The target is a transcriptional regulator from Endozoicomonas.

Target sequence: MQALKRAIEICGGQRKLGEKLTPPVKQQSISDWIERGNIPPKRVRQIEAATDGQVTRHELDPELYPEES

Starting minibinder sequence: SPPRRLARAVARRAPSAAKDILEAAEEFEAEIEEIGGGEGEAEEAEVTEEALAYVEQQLRKAGLEDLVRRLEEGLRTPREKKAFLRELAREFRQ

Structure prediction before any mutation:
């Protein structure tokens, strides 16, 4: 899950990323996403927003959000 | 009730995908509650389609393509799709 790790780095850590989401997400949930390689769709959209689009929903879940054209 | 029958079938046959599916269904319910219906009906439909697509993705990963076809054939309206996702969350909590 390289895209999620990049989003974590941009936000300053797992705890910092979790605090930016609505409702906030515990660090353990983020660790679980990394381990399983799956992120709920609501959270994918929120992570994209938390990085100001630097890590996109297409990068986080390319199967659910295929790139246009 | 096709949505409830389909949710039960998924819950019985996809225990290995249960954690991911339940998590997505719970986030879906919270998001639908935030939208509140009303003038947000188009937004609800988008969120509903997105959550359903994710559930279908998890079912395909589990090798349950026959269930994916049943969902696509049996859930035709946004209302039915929303009902299915709500019933699915209910089934996994039990």
């Amino acid at each position: 899950m390289q895209a999620l790790k990049r989003a974590i780095e941009i936000c300053g850590g797992q705890r910092k990323l979790g605090e930016k989401l609505t409702p906030p997400v515990k660090q353990q949930s983020i660790s679980d996403w990394i381990e399983r390689g799956n992120i709920p769709p609501k959270r994918v959209r929120q992570i994209e927003a938390a990085t100001d689009g630097q890590v996109t929903r297409h990068e986080l879940d390319p199967e659910l959000y295929p790139e246009e054209s | 009730s096709p949505p409830r029958r389909l949710a039960r079938a998924v819950a019985r046959r996809a225990p290995s995908a249960a954690k991911d599916i339940l998590e997505a269904a719970e986030e879906f319910e919270a998001e639908i509650e935030e939208i509140g219906g009303g003038e947000g009906e188009a937004e609800e439909a988008e969120v509903t389609e997105e959550a359903l697509a994710y559930v279908e993705q998890q079912l395909r990963k589990a090798g349950l393509e026959d269930l994916v076809r049943r969902l696509e054939e049996g859930l035709r309206t946004p209302r039915e799709k929303k009902a299915f996702l709500r019933e699915l969350a209910r089934e996994f909590r039990q």

Every structure here, and every effect on binding, comes from computation and not from experiment.

## Candidate 1: positions 30 and 57

The binder's Ala30 goes to Gly, and Gln57 to Glu. Ala30, on helix 2, grazes the target's Lys42, while Gln57, on helix 3, hydrogen bonds to the target's Glu63.

Computed binding goes down sharply, and the candidate has no reliable placement on the target. Glutamate would face another acid, and glycine tends to loosen a helix, so either swap could be responsible.

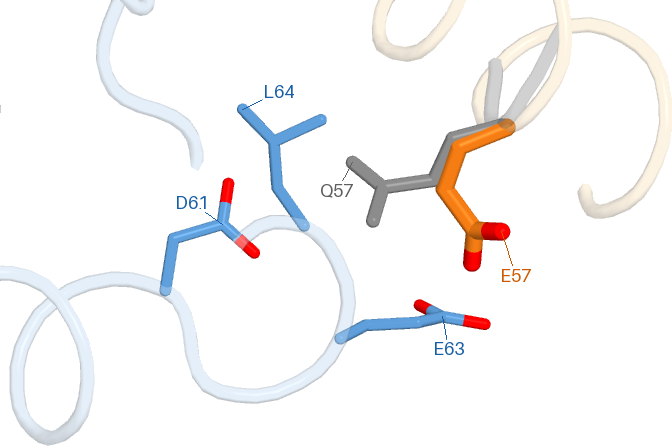
Gln57 to Glu, laid onto the starting pose near target Asp61, Glu63 and Leu64, with the old side chain gray, the new one orange and target residues blue. Each close-up shows one of several predicted models, with close polar atoms joined by dashes; the description keeps to bonds found in a majority of the models.

## Candidate 2: positions 31 and 57

Next come Glu31 to Phe and Gln57 to Asn. Glu31, on helix 2, rests against the target's Lys42 and forms a salt bridge with its Arg45. Gln57 supplies the hydrogen bond to target Glu63.

This is a far poorer predicted binder, with an uncertain pose. Phenylalanine cannot replace a charge pair, and asparagine may be too short to reach glutamine's partner.

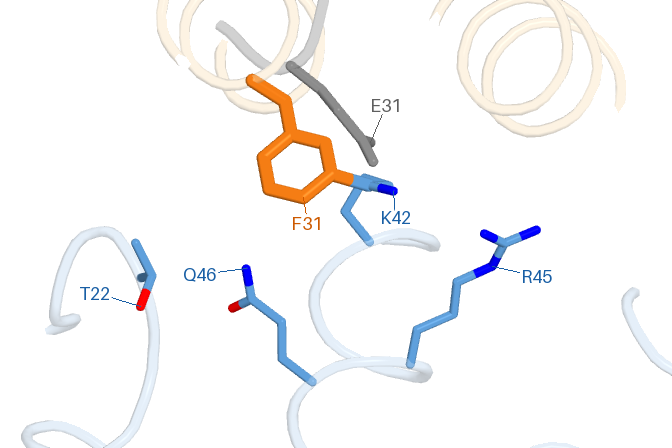
Glu31 to Phe, with target Lys42, Arg45 and Gln46.

## Candidate 3: positions 27 and 58

This candidate swaps Glu27 to Gln and Gln58 to Tyr. From helix 2, Glu27 makes salt bridges to the target's Lys42 and Arg43. Gln58, on helix 3, just brushes target Asn38.

Predicted affinity falls steeply, leaving no dependable model of the complex. Glutamine keeps glutamate's shape but drops the charge that suits two basic neighbors. That is a plausible cause, though the bulky tyrosine may contribute.

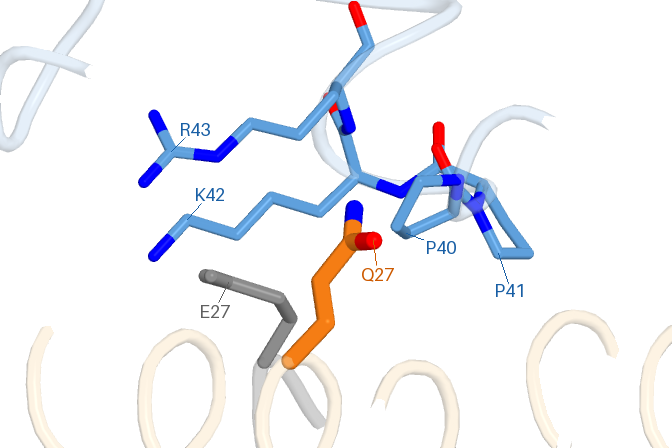
Glu27 to Gln, overlaid on the starting pose with target Pro40, Lys42 and Arg43.

## Candidate 4: positions 20 and 34

Both swaps are on helix 2: Asp20 to Leu and Glu34 to Gln. Asp20 forms a salt bridge with the target's Arg36 and a hydrogen bond with its Asn38. Glu34 only skims target Lys42.

The result is a large predicted loss, and the binding mode is unresolved. Leucine puts a sizable greasy group in a polar spot, and the pair removes two acids facing a basic surface. Their separate effects are unknown.

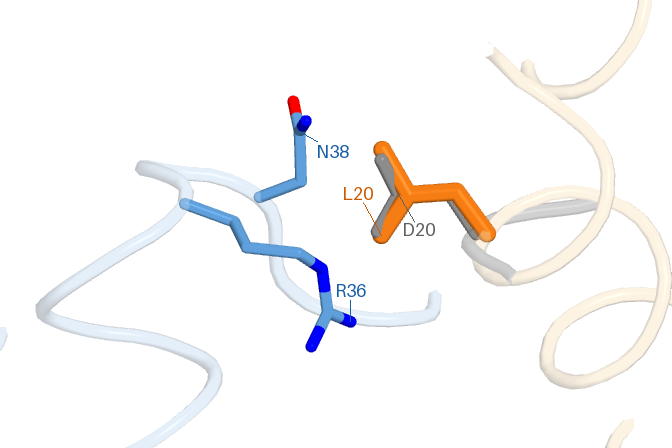
Asp20 to Leu, overlaid on the starting pose with target Arg36 and Asn38.

## Candidate 5: positions 19 and 27

Here Lys19 goes to Arg and Glu27 to Asp. Lys19, on helix 2, lies against the target's Arg36 despite their like charges. Glu27 bridges to target Lys42 and Arg43.

Predicted affinity rises substantially, and this becomes the working design. Arg19 still lies beside Arg36, but adds a salt bridge to target Asp32. Asp27 keeps the bridge to Arg43 and touches Lys42 without bridging to it. Elsewhere, the binder's Gln58 gains a hydrogen bond to target Asn38, and Glu31 loses contact with Lys42.

Arginine's longer reach may pay off while the shorter acid preserves a useful charge, but neither swap can be credited alone.

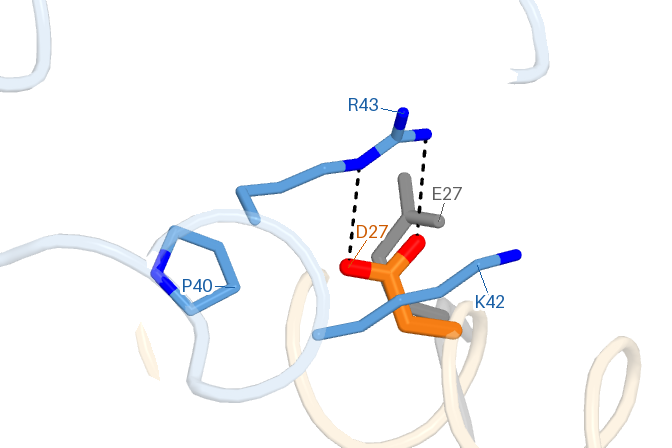
Glu27 to Asp, with target Pro40, Lys42 and Arg43.

## Candidate 6: positions 50 and 53

With Arg19 and Asp27 carried forward, Glu50 goes to Gln and Ala53 to Lys, both on helix 3. Glu50 nestles against the target's Pro41, Arg45 and Tyr65, making a salt bridge to the arginine and a hydrogen bond to the tyrosine. Ala53 lightly touches target Leu64.

The pair is predicted to be strongly deleterious, and no trustworthy pose emerges. Glutamine can hydrogen bond but cannot offset Arg45's charge, and lysine may fit poorly beside a leucine.

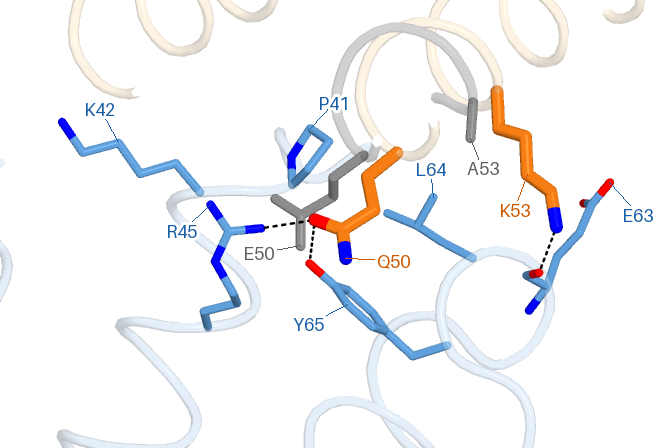
Glu50 to Gln and Ala53 to Lys, with target Pro41, Arg45, Leu64 and Tyr65.

## Candidate 7: positions 27 and 50

The swaps are Asp27 to Ser and Glu50 to Asp. Asp27 pairs with the target's Arg43, and Glu50 with its Arg45 and Tyr65.

Computed binding drops a long way, and the binder's position becomes uncertain. Serine gives up the charge at 27. Aspartate keeps it at 50 but is one carbon shorter, perhaps too short to serve both partners.

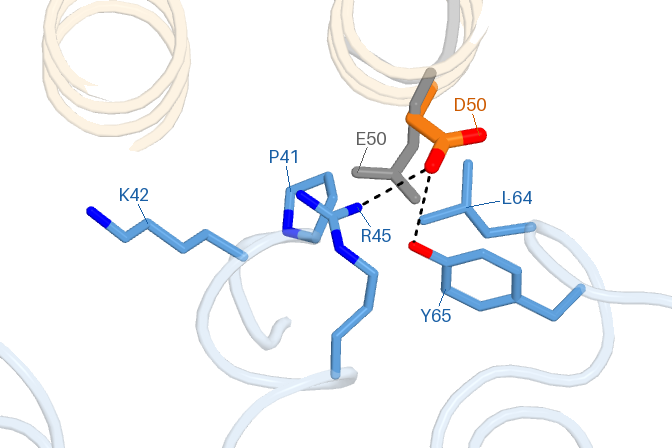
Glu50 to Asp, with target Pro41, Arg45 and Tyr65.

## Candidate 8: positions 20 and 27

Asp20 to Glu now accompanies Asp27 to Ser. In the working design, Asp20 engages the target's Arg36 and Asn38, while Asp27 contacts its Lys42 and Arg43.

A heavy predicted loss follows, without a credible docked structure. Ser27 is shared with the previous candidate, which casts suspicion on the missing charge, although the longer acid at 20 could also be a misfit.

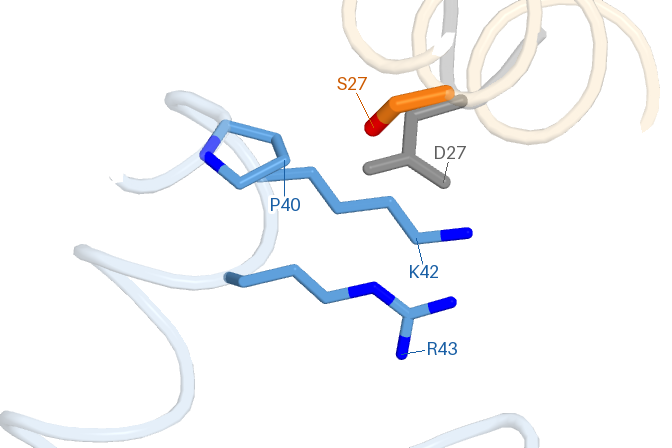
Asp27 to Ser, overlaid on the working design's pose with target Pro40, Lys42 and Arg43.

## Candidate 9: positions 24 and 31

On helix 2, Ala24 goes to Glu and Glu31 to Val. Ala24 sits at the edge of the target's Pro40 and Pro41, and Glu31 holds its salt bridge to target Arg45.

The candidate is a much poorer predicted binder and cannot be placed with confidence. Valine removes the bridge and is a weak helix former, while the new glutamate would bring charge up against two nonpolar rings. Both may hurt.

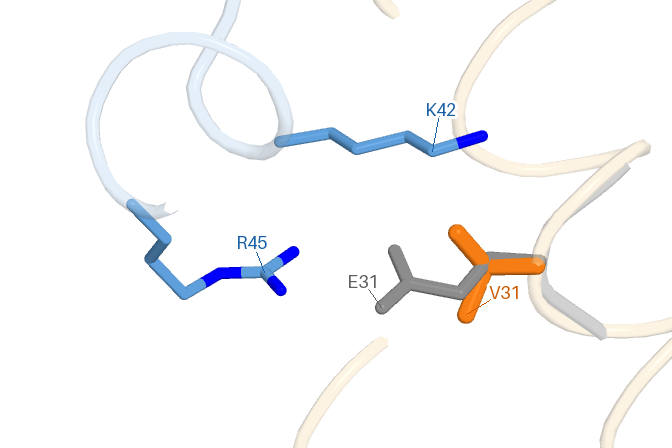
Glu31 to Val, overlaid on the working design's pose with target Lys42 and Arg45.

## Candidate 10: positions 30 and 50

This one combines Ala30 to Gly with Glu50 to Asn. Ala30 makes glancing contact with the target's Lys42, and Glu50 sits among its Pro41, Arg45 and Tyr65.

Predicted affinity falls dramatically, and the pose is again in doubt. Asparagine sacrifices both charge and length. Every replacement for Glu50 so far has come with a large loss, suggesting that both properties matter, though each had a companion swap, here a glycine that could weaken helix 2.

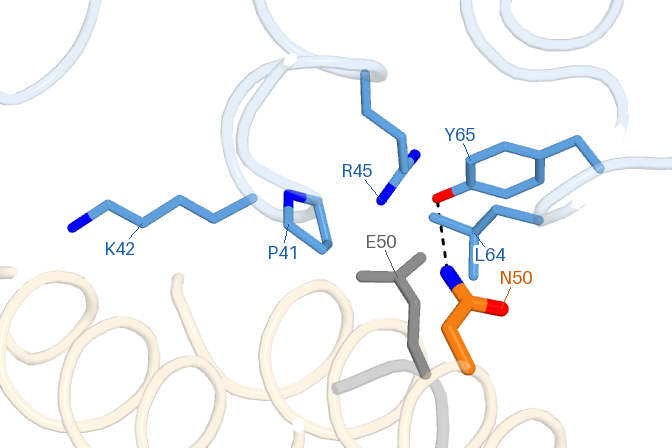
Glu50 to Asn, with target Pro41, Arg45 and Tyr65.

## Candidate 11: positions 20 and 24

Asp20 goes to Ala and Ala24 to Met. The aspartate bonds to the target's Arg36 and Asn38, and the alanine grazes its Pro40 and Pro41.

Together they are predicted to be about neutral, so the working design stays. Ala20 keeps only a faint contact with Asn38, while Met24 settles against Pro41. The binder's Tyr54 gains a hydrogen bond to Asn38 as Gln58 and Lys61 lose theirs.

Asp20 is therefore not indispensable in this context. Methionine's nonpolar contact may compensate for it, or the earlier losses involving position 20 may reflect larger side chains or the accompanying swaps.

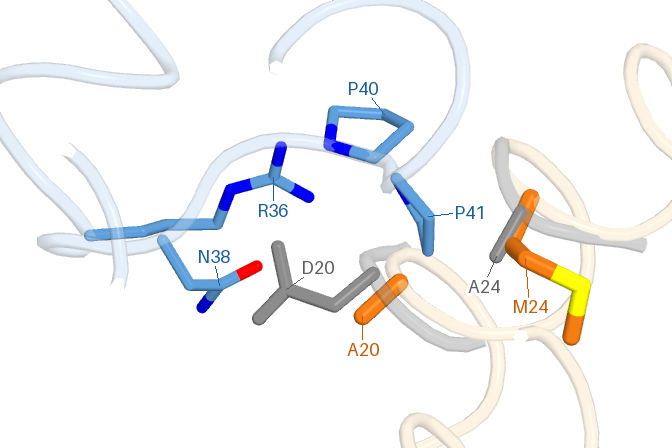
Asp20 to Ala and Ala24 to Met, with target Arg36, Asn38, Pro40 and Pro41.

## Candidate 12: positions 54 and 57

On helix 3, Tyr54 goes to Phe and Gln57 to Lys. Tyr54 lies against the target's Ile39, Pro41 and Leu64. In the working design, Gln57 hydrogen bonds to target Asp61 and leans on Glu63.

Computed binding goes up, and this candidate takes over as the working design. Phe54 keeps the tyrosine's nonpolar neighbors and adds target Pro40. Lys57 forms a salt bridge with Asp61 and still touches Glu63.

Each swap makes chemical sense: a ring without a hydroxyl suits a hydrophobic patch, and a positive charge suits an acidic loop. The latter also fits the earlier losses with Glu57 and Asn57, but the gain belongs to the pair.

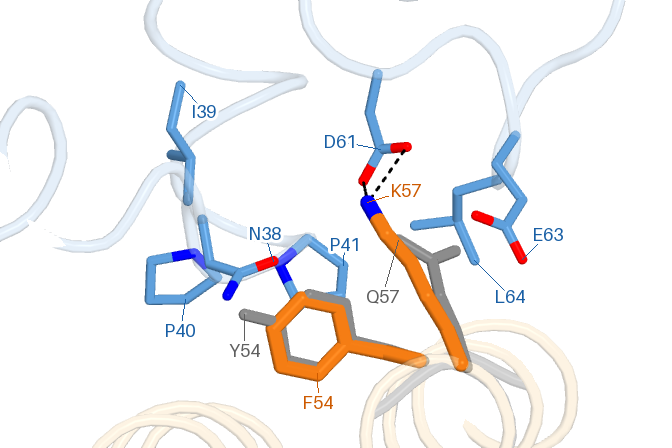
Tyr54 to Phe and Gln57 to Lys, with target Ile39, Pro40, Pro41, Asp61, Glu63 and Leu64.

## Candidate 13: positions 53 and 61

With Phe54 and Lys57 now in place, Ala53 goes to Phe and Lys61 to Gln. Ala53 brushes the target's Leu64, and Lys61, also on helix 3, hydrogen bonds to target Asn38.

The outcome is a predicted loss. Gln61 keeps the hydrogen bond, and Phe53 presses against target Glu63 and Leu64, but the neighbors rearrange. The binder's Glu50 trades close packing with Pro41 and Arg45 for contact with Leu64, and Phe54 leaves Leu64 and picks up Asn38. The added ring may be crowding out better contacts, though the lost charge at 61 could also matter.

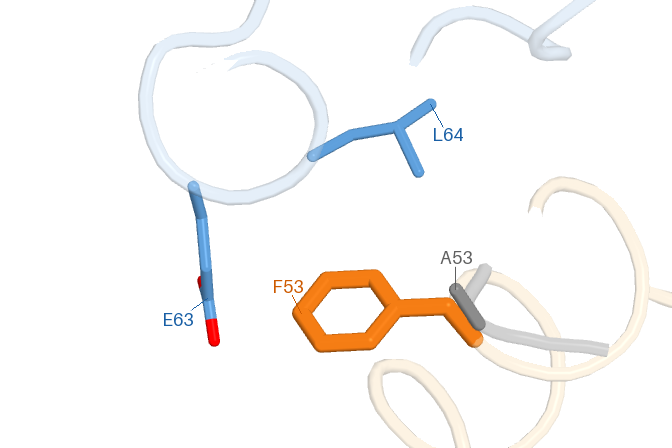
Ala53 to Phe, with target Glu63 and Leu64.

## Candidate 14: positions 23 and 54

The swaps are Glu23 to Tyr and Phe54 to Leu. Glu23, on helix 2, hydrogen bonds to the target's Trp33, forms a salt bridge with its Arg36 and touches its Pro40. Phe54 covers target Ile39, Pro40, Pro41 and Leu64.

Predicted affinity plunges, and no convincing pose is found. Tyrosine cannot make the salt bridge, and leucine, though hydrophobic, probably covers less of the patch than a flat ring.

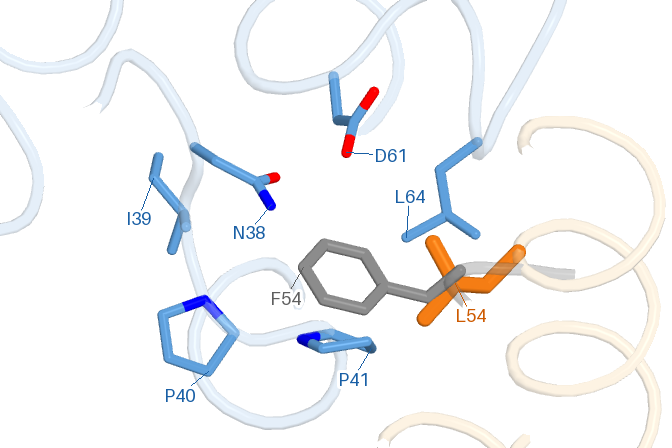
Phe54 to Leu, with target Ile39, Pro40, Pro41 and Leu64.

## Candidate 15: positions 23 and 53

Here Glu23 goes to Lys and Ala53 to Ser. Glu23 bonds to the target's Trp33 and Arg36, while Ala53 has only its light contact with target Leu64.

This is a far poorer predicted binder. Lys23 still touches target Pro40, but loses both polar interactions and sits near the like charge of target Arg43. The binder's Arg19 and Asp20 lose their snug fit against Arg36, as does Asp20 against Asn38. Since Ser53 grazes Leu64 much as alanine does, the charge reversal is the likelier cause.

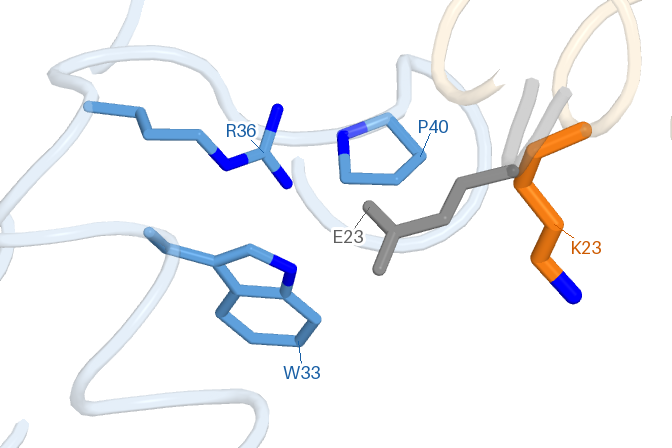
Glu23 to Lys, with target Trp33, Arg36 and Pro40.

## Candidate 16: positions 27 and 54

Asp27 to Asn is paired with Phe54 to Leu. Asp27 bridges to the target's Arg43, and Phe54 occupies the patch around its Pro40 and Pro41.

Computed binding goes down severely, with no reliable structure to inspect. Asparagine joins glutamine and serine as a neutral residue at 27 associated with a large loss, which points to a need for charge. However, Leu54 also appears in an earlier large loss and could explain this one.

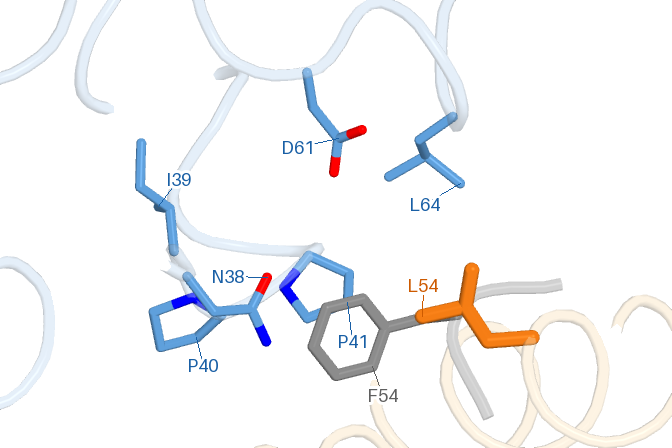
Phe54 to Leu, with target Asn38, Ile39, Pro40, Pro41 and Leu64.

## Candidate 17: positions 23 and 61

Glu23 goes to Tyr and Lys61 to Glu. Glu23 links the target's Trp33 and Arg36, and Lys61 donates a hydrogen bond to its Asn38.

The combination is predicted to be highly deleterious. Tyr23 retains only a slight touch on target Pro40, and the binder's Asp20 no longer sits tight against Arg36. Glu61 loses the hydrogen bond and lands near the target's Glu63. Lost polar contacts and repulsion between acids probably both contribute.

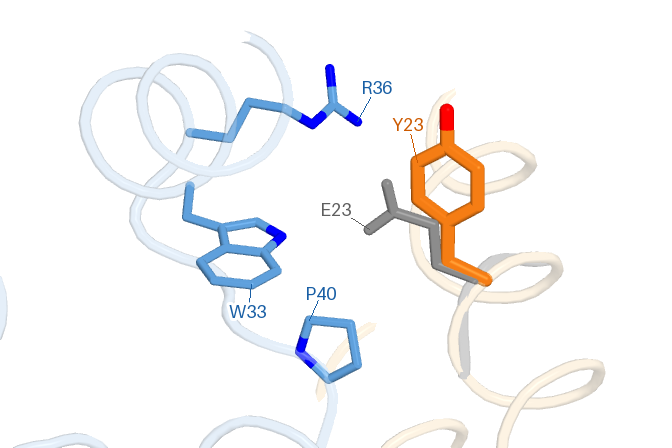
Glu23 to Tyr, with target Trp33, Arg36 and Pro40.

## Candidate 18: positions 19 and 54

The swaps are Arg19 to Glu and Phe54 to Glu. Arg19 pairs with the target's Asp32 and lies along its Arg36. Phe54 contacts target Ile39, Pro40, Pro41 and Leu64.

The predicted loss is large, and the arrangement of the complex is unclear. Glu19 might suit Arg36 but would repel Asp32, and Glu54 would push a charge into a hydrophobic patch, which is usually costly.

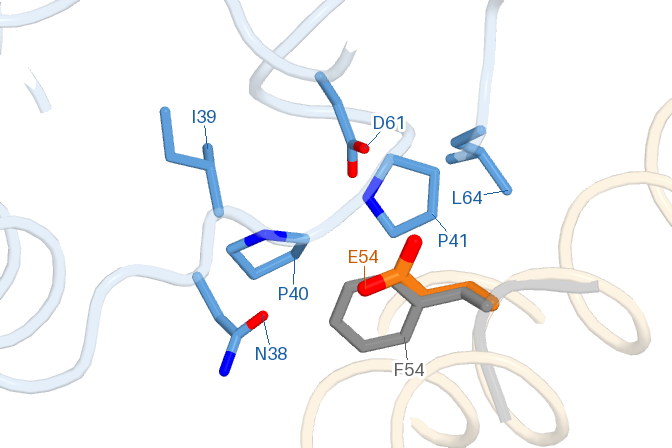
Phe54 to Glu, overlaid on the working design's pose with target Ile39, Pro40, Pro41 and Leu64.

## What this target wants

The best design overall is candidate 12, which carries Lys19 to Arg, Glu27 to Asp, Tyr54 to Phe and Gln57 to Lys. It is a far better predicted binder than the start, with a confidently modelled interface.

Final sequence: SPPRRLARAVARRAPSAARDILEAAEDFEAEIEEIGGGEGEAEEAEVTEEALAFVEKQLRKAGLEDLVRRLEEGLRTPREKKAFLRELAREFRQ

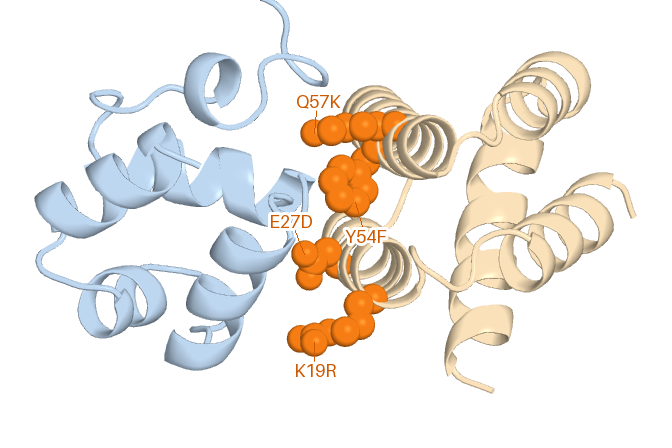
The final complex, with the target pale blue, the binder pale orange and side chains that differ from the start as orange spheres.

Because swaps came in pairs, the lessons for single positions are inferences. On helix 2, the predictions favor a row of acids: Glu23 for the target's Trp33 and Arg36, Asp27 for its Lys42 and Arg43, and Glu31 for its Arg45. Arg19 extends this face to target Asp32. Asp20 engages target Arg36 and Asn38, but can give way to alanine when Met24 is present.

On helix 3, they favor a full-length glutamate at 50 for target Arg45 and Tyr65, and an aromatic ring at 54 for the patch formed by target Ile39, Pro40, Pro41 and Leu64. Lysine at 57 suits the target's acidic Asp61 and Glu63, while Gln58 and Lys61 offer hydrogen bonds to its Asn38.

The predictions argue against removing the binder's negative charge at 23, 27, 31 or 50, placing acids at 54, 57 or 61, shrinking the ring at 54 to leucine, putting glycine at 30, or adding bulk at 53.